The binder covered a patch of an endonuclease domain-containing protein from Alphaproteobacteria. This surface was made up of the target's N-terminal segment, two strands with the turn between them, and a loop leading into a helix. It offered exposed hydrophobic side chains, open backbone groups and a scattering of charges.

The target sequence was: MRSNPTEAEAIMWRVLRDRRLAGYKFRRQVPIGPFIADFVCYQARLIIELDGSQHTGSLYDAARDAELRRRGFDILRVYNSELFANREGVLDAVWVRVGGEGV

The starting design, a 90-residue minibinder with two helices, was: SEELEEKIEEIEYRTYESFKNLQREIADKFEKVLRKRMKKEIEEEGKDEEEVRKRGVKIMLEFPMKFIPVKAVFEKEMNEEIEELKEEFQ

In silico complex, binder last:
């Protein structure tokens, strides 16, 4: 599956692309320092990360998140199961993070 | 053209996904070794668990920085593929 997006990545991109979420511009597969972020909105300084499994206690994820936060990004981690089971709830969470609720 | 731009995006996606997967695979193996050492520090040397974890996170960050030259190689090959594609669209 090297050249194909996962089903979850495809679903998320379909709702984010072309400024479909409240006019915010999202990009996918974005290099940031030594990392590649799944989805980024620079305007909101938001990274969305899709996760196919629970990463309990991962030092790599902790280090990655800390460095991305040091660079000024907020991180929303979404499990693939959440996206499949509750797409609307996931999109609401993204909307809140880009500033839709608490402006 | 729209067809060319779409094909370029496919090449870029594939390239960065491959790099991301390689980085994660090697990071997972390195973390396994690091956690074994951390366990010894806590259980055998009596070091503070929170401080050992904080140091482990710092060490894990240093590891991905060594991938910057590897990323550059992936990007060079990607750009060559894109240039060949552009020549085909002339």
């Amino acid at each position: 599956m090297r050249s194909n997006p996962t089903e979850a990545e495809a679903i998320m991109w379909r709702v984010l692309r072309d400024r479909r979420l409240a006019g915010y511009k999202f990009r996918r597969q974005v290099p940031i320092g030594p990392f590649i972020a799944d989805f980024v909105c620079y305007q909101a300084r938001l990274i969305i990360e899709l996760d196919g499994s629970q990463h309990t206690g991962s030092l790599y994820d902790a280090a990655r998140d800390a460095e991305l936060r040091r660079r000024g990004f907020d991180i929303l981690r979404v499990y693939n199961s959440e996206l499949f089971a509750n797409r609307e709830g996931v999109l609401d969470a993204v909307w809140v993070r880009v500033g839709g609720e608490g402006v | 053209s729209e067809e060319l731009e779409e094909k370029i995006e496919e090449i870029e996606y594939r390239t960065y996904e491959s790099f991301k997967n390689l980085q994660r695979e090697i990071a997972d193996k390195f973390e396994k070794v690091l956690r074994k050492r951390m366990k010894k520090e806590i259980e055998e040397e009596g070091k503070d668990e929170e401080e050992v974890r904080k140091r482990g996170v710092k060490i894990m960050l240093e590891f991905p920085m060594k991938f910057i030259p590897v990323k550059a190689v992936f990007e060079k090959e990607m750009n060559e593929e894109i240039e060949e594609l552009k020549e085909e669209f002339q």

All structures and binding effects described here were computed with a model, and none was measured.

At the start, the binder's first helix ran across the patch. Its Y13 lay against the target's P5, R28 and Q29, its Y16, F19 and K20 gathered around the target's I36, and its Q23, R24 and A27 met the target's Y60. The second helix covered the target's P34, F35 and L59. Each mutant was built on the best design so far, called the running best, and compared with it.

The first mutant changed F to E at position 19, in the first helix, and was predicted to bind about as well as the starting design. Glutamate still leaned on the target's I36, as the ring had, presumably through its methylene groups. Elsewhere, the binder's K20 gained a salt bridge to the target's E9, while its I68 and K71 lost their contacts with the target's P34 and G33. The edit was not kept.

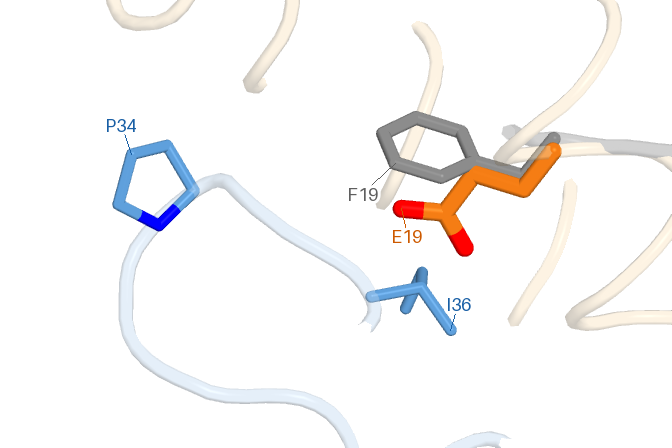
F to E at position 19 is shown near the target's P34 and I36, with the old side chain in gray, the new one in orange and target residues in blue. Dashes in these pictures mark polar contacts in a single prediction; a bond that most other predictions lack is treated as absent in the text.

With F to Y at position 19 adopted instead, the target was expected to be held more tightly. Tyrosine preserved the contact with the target's I36, reached P34 as well, and formed a hydrogen bond to the P34 backbone. A ring tipped with a hydroxyl probably suited this spot because it could cover hydrophobic surface while donating to a backbone carbonyl, a combination that neither phenylalanine nor glutamate offered. This mutant became the running best.

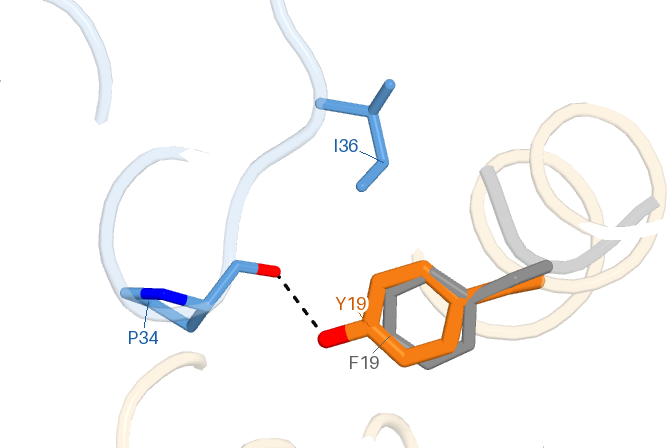
F to Y at position 19 is shown near the target's P34 and I36.

With K to Y at position 20 and K to L at position 71 installed, the design was modelled as an equivalent binder. In the first helix, K20 had made a salt bridge to the target's D38, a hydrogen bond to Q29 and a contact with I36, whereas tyrosine only grazed I36 and Y60. In the second helix, leucine gave up the lysine's hydrogen bond to the target's G33 backbone. Exposed polar bonds compete with water, which may explain why losing them cost so little. Both lysines stayed.

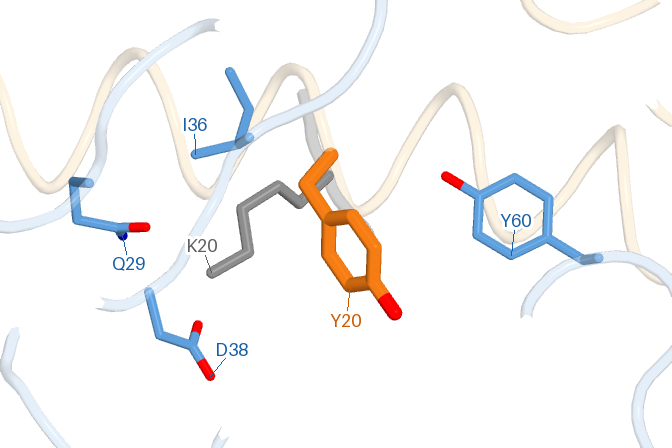
K to Y at position 20 is shown with the target's Q29, I36, D38 and Y60.

For Y to M at position 13 together with Q to F at position 23, both in the first helix, the model expected binding to fall. Y13 had spread over the target's S3, N4, P5 and Q29 and hydrogen-bonded to its E9, but methionine reached only R28 and Q29. Phenylalanine rested against the target's F35 and Y60, without the glutamine's hydrogen bonds to Y60 and the P34 backbone. Either loss could have mattered, and the pair was discarded.

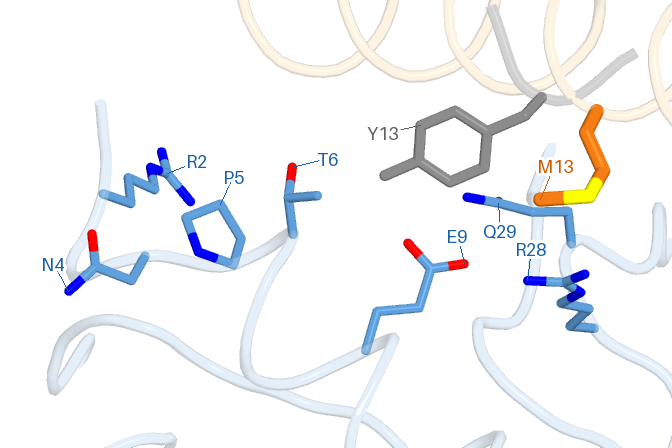
Y to M at position 13 is shown among the target's R2, N4, P5, T6, E9, R28 and Q29.

The mutant with M to W at position 60, in the second helix, had an estimated affinity below that of the running best. Tryptophan touched the target's L59 and Y60, as methionine had, and added a hydrogen bond to the L59 backbone. However, the binder's E31 lost contact with the target's S58 and its bond to the Y60 backbone, and the binder's L34 came away from L59. The rigid indole seemed to crowd neighbors that a flexible methionine had accommodated, so its extra bond came at a price. Methionine was retained.

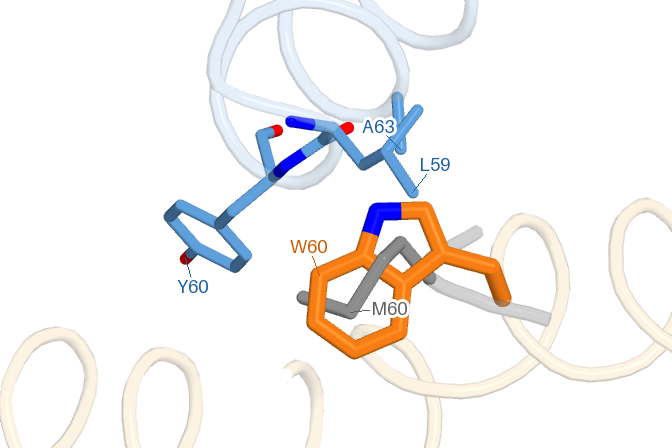
M to W at position 60 is shown with the target's L59, Y60 and A63.

For E to T at position 9, early in the first helix, the predicted interface was likely on a par with that of the running best. The binder's glutamate had formed a salt bridge with the target's R28, which the short, neutral threonine hardly reached. This charge pair at the rim apparently contributed little, and the edit was set aside.

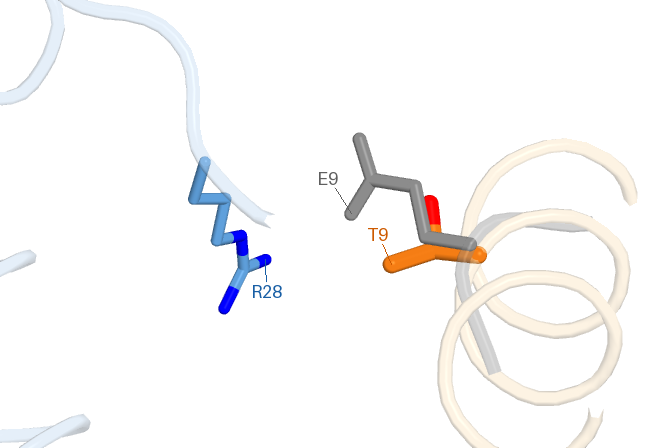
E to T at position 9 is shown beside the target's R28.

Changing E to M at position 10, one residue along, produced predicted binding equivalent to that of the running best. Glutamate had made no lasting contact, and methionine only brushed the target's S3 and N4, polar residues with little to offer a hydrophobic chain. A few contacts appeared elsewhere, including the binder's S18 with the target's M1, but the edit was not carried forward.

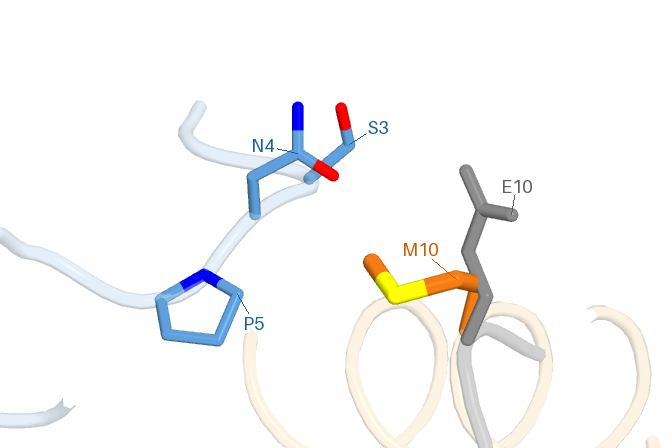
E to M at position 10 is shown near the target's S3, N4 and P5.

With V to Q at position 57 and M to R at position 65 adopted in the second helix, the target was expected to be held about as tightly as before. Both valine and glutamine only skimmed the target's L59. Methionine had lain against the target's P34 and E67, while arginine kept just a faint touch on P34 and made no salt bridge with E67. Having an opposite charge nearby had not ensured a pairing. Neither edit was kept.

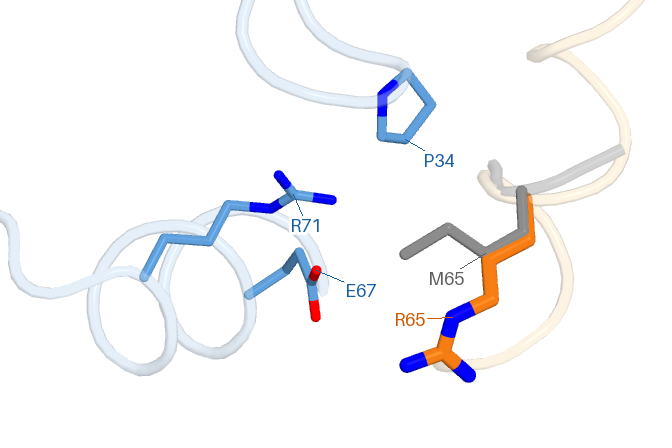
M to R at position 65 is shown with the target's P34, E67 and R71.

With I to Q at position 26 and P to L at position 64 installed, the design was modelled as a superior binder. Position 26, in the first helix, had no lasting target contact before or after. In the second helix, proline had touched the target's P34 and F35, whereas leucine lay against F35 and Y60. The binder's M60 also gained the target's A63, its I68 gained G33, and its S18 gained M1. Leucine plausibly fitted the two aromatic rings better and restored a backbone hydrogen bond that proline denies a helix, though no mutant separated the two edits. Both entered the new running best.

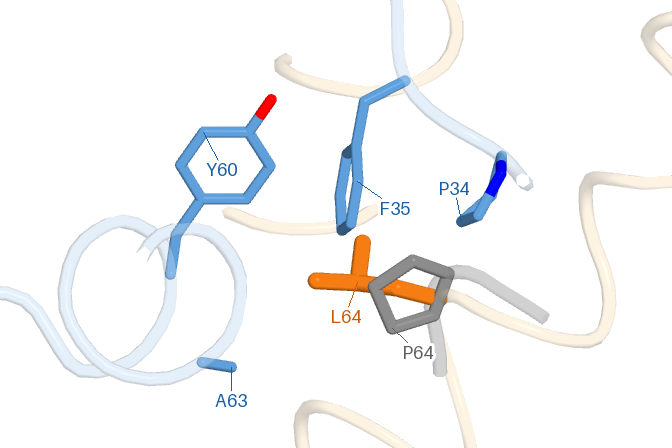
P to L at position 64 is shown with the target's P34, F35, Y60 and A63.

For E to Q at position 10, the model expected binding to hold. Glutamate now grazed the target's S3, and glutamine grazed S3 and N4. As with methionine earlier, the side chain seemed too peripheral for its charge to matter, and glutamate stayed.

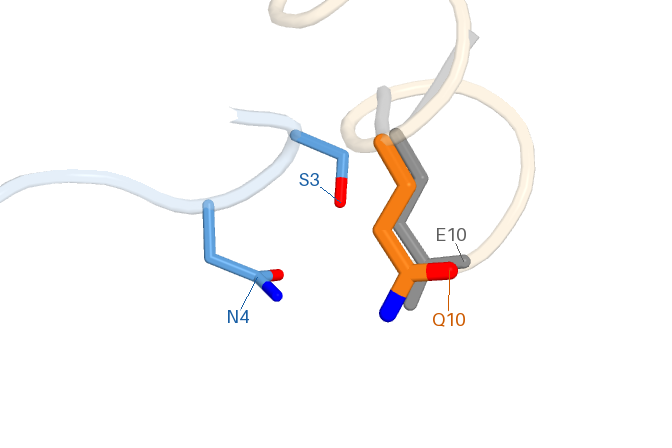
E to Q at position 10 is shown near the target's S3 and N4.

The mutant with I to V at position 11, in the first helix, had an estimated affinity close to that of the running best. Neither side chain engaged the target, so trimming one carbon had no evident way to affect the interface. The edit was dropped.

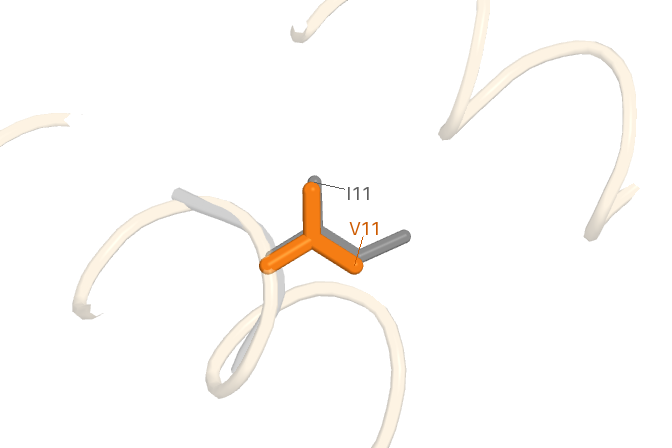
I to V at position 11 is shown, with no target residue close enough to draw.

For Q to L at position 23, the predicted interface was likely as good as that of the running best. Leucine gave up the hydrogen bonds to the target's Y60 and P34 backbone but nestled against F35 and Y60, perhaps trading polar contact for hydrophobic contact of similar worth. This hinted that the earlier decline with phenylalanine here owed more to the accompanying loss of the binder's Y13, although the bulkier ring could also have been responsible. Glutamine was retained.

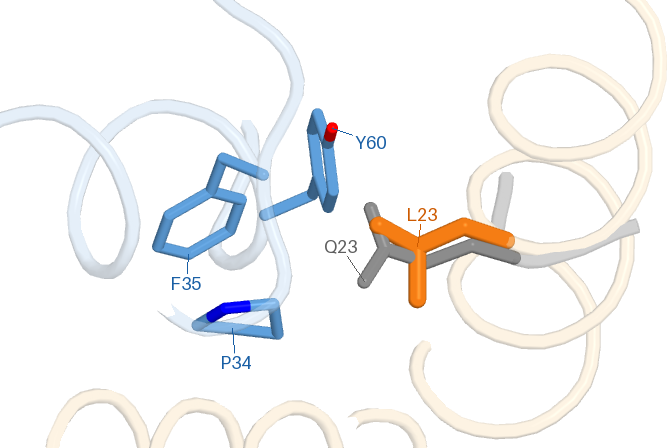
Q to L at position 23 is shown with the target's P34, F35 and Y60.

Combining E to T at position 9 with E to Q at position 75 produced equivalent predicted binding. The salt bridge to the target's R28 again disappeared, and position 75, in the second helix, only skirted the target's P31 with either residue. The binder's Y13 and R53 also lost hydrogen bonds to the target's backbone at N4 and G57, respectively, suggesting that these too were minor. The pair was not kept.

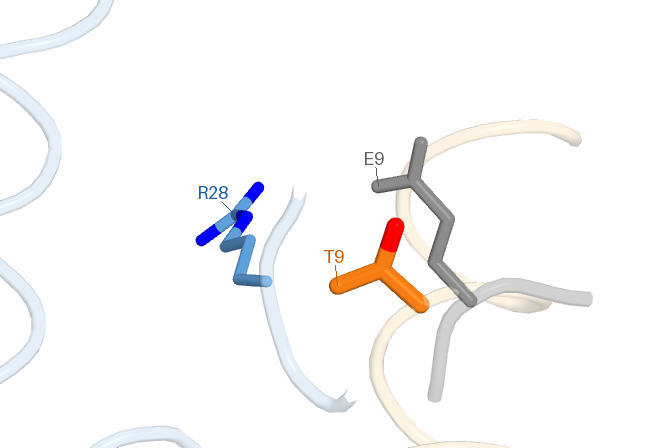
E to T at position 9 is shown next to the target's R28.

With L to V at position 85 adopted, the target was expected to be held equally tightly. This site, near the end of the second helix, made no lasting contact with the target in either form. Leucine stayed.

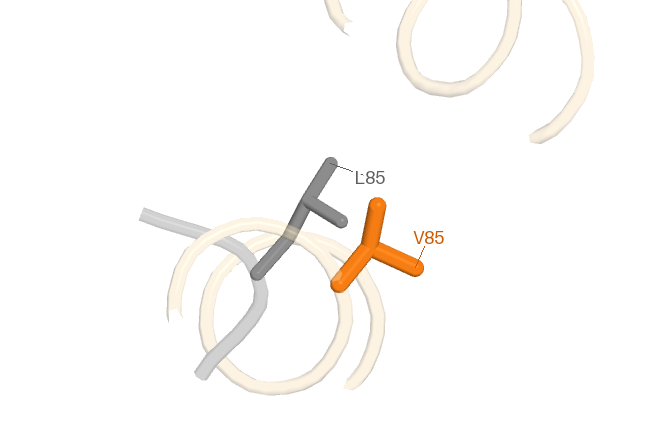
L to V at position 85 is shown, with no target residue near enough to draw.

With E to Q at position 10 and E to T at position 12 installed, the design was modelled as an equivalent binder. Position 10 still just brushed the target's S3, and position 12 stayed clear of the target. Removing two negative charges from this edge of the first helix apparently mattered little, and neither edit was carried forward.

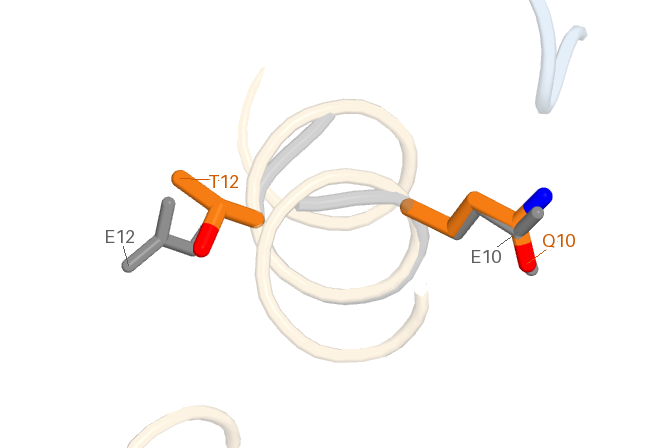
E to Q at position 10 and E to T at position 12 are shown, with no target residue close enough to draw.

For R to H at position 14 together with E to Q at position 17, both in the first helix, the model expected binding to hold. Histidine kept the arginine's contact with the target's S3 but not with M1. Glutamine removed a negative charge that had sat close to the target's E9, yet positions 17 and 20 of the binder both lost their hydrogen bonds to the target's Q29. Relief of repulsion may have offset those losses. The running best stood.

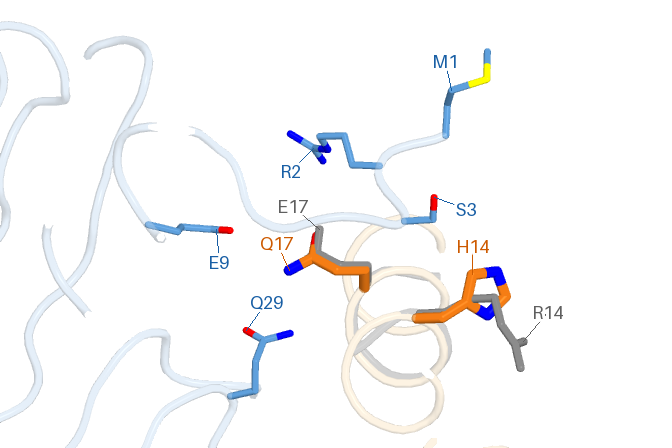
E to Q at position 17 and R to H at position 14 are shown with the target's M1, R2, S3, E9 and Q29.

The best design overall carried F to Y at position 19, I to Q at position 26 and P to L at position 64. It was predicted to bind better than the starting design, with a confidently modelled interface.

Its sequence was: SEELEEKIEEIEYRTYESYKNLQREQADKFEKVLRKRMKKEIEEEGKDEEEVRKRGVKIMLEFLMKFIPVKAVFEKEMNEEIEELKEEFQ

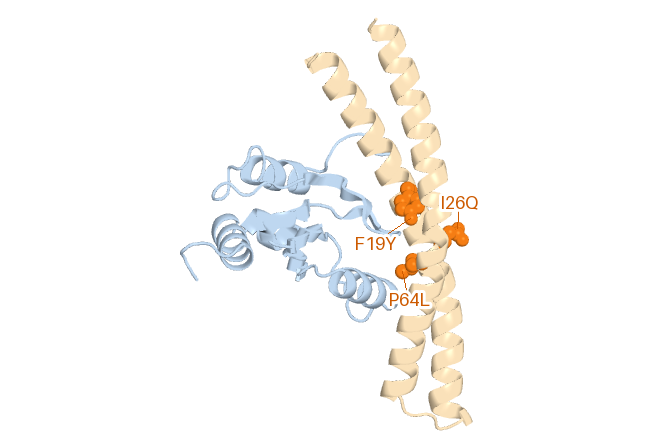
The whole final complex is shown with the target in pale blue, the binder in pale orange and the side chains that differ from the start as orange spheres.

Taken together, the predictions favored close coverage of the target's P34, F35, I36, L59 and Y60. The clearest preference was for tyrosine at binder position 19, spanning P34 and I36 and bonding to the backbone. Leucine at binder position 64, against F35 and Y60, was favored in combination with glutamine at 26. Position 60 preferred flexible methionine to tryptophan, beside the binder's E31 and L34 and their contacts with the target's S58 to Y60 stretch. Position 23 accepted either glutamine or leucine, and tyrosine at 13 looked worth keeping for its broad contact with the target's N-terminal segment.

The predictions argued against excess bulk at binder position 60 and against pairing methionine at 13 with phenylalanine at 23. They gave little reason to tune charges at the rim or to edit positions that never reached the target. What this surface appeared to want was hydrophobic side chains sized to fit its central patch, with a hydrogen bond to its backbone where one could be added without displacing the neighbors.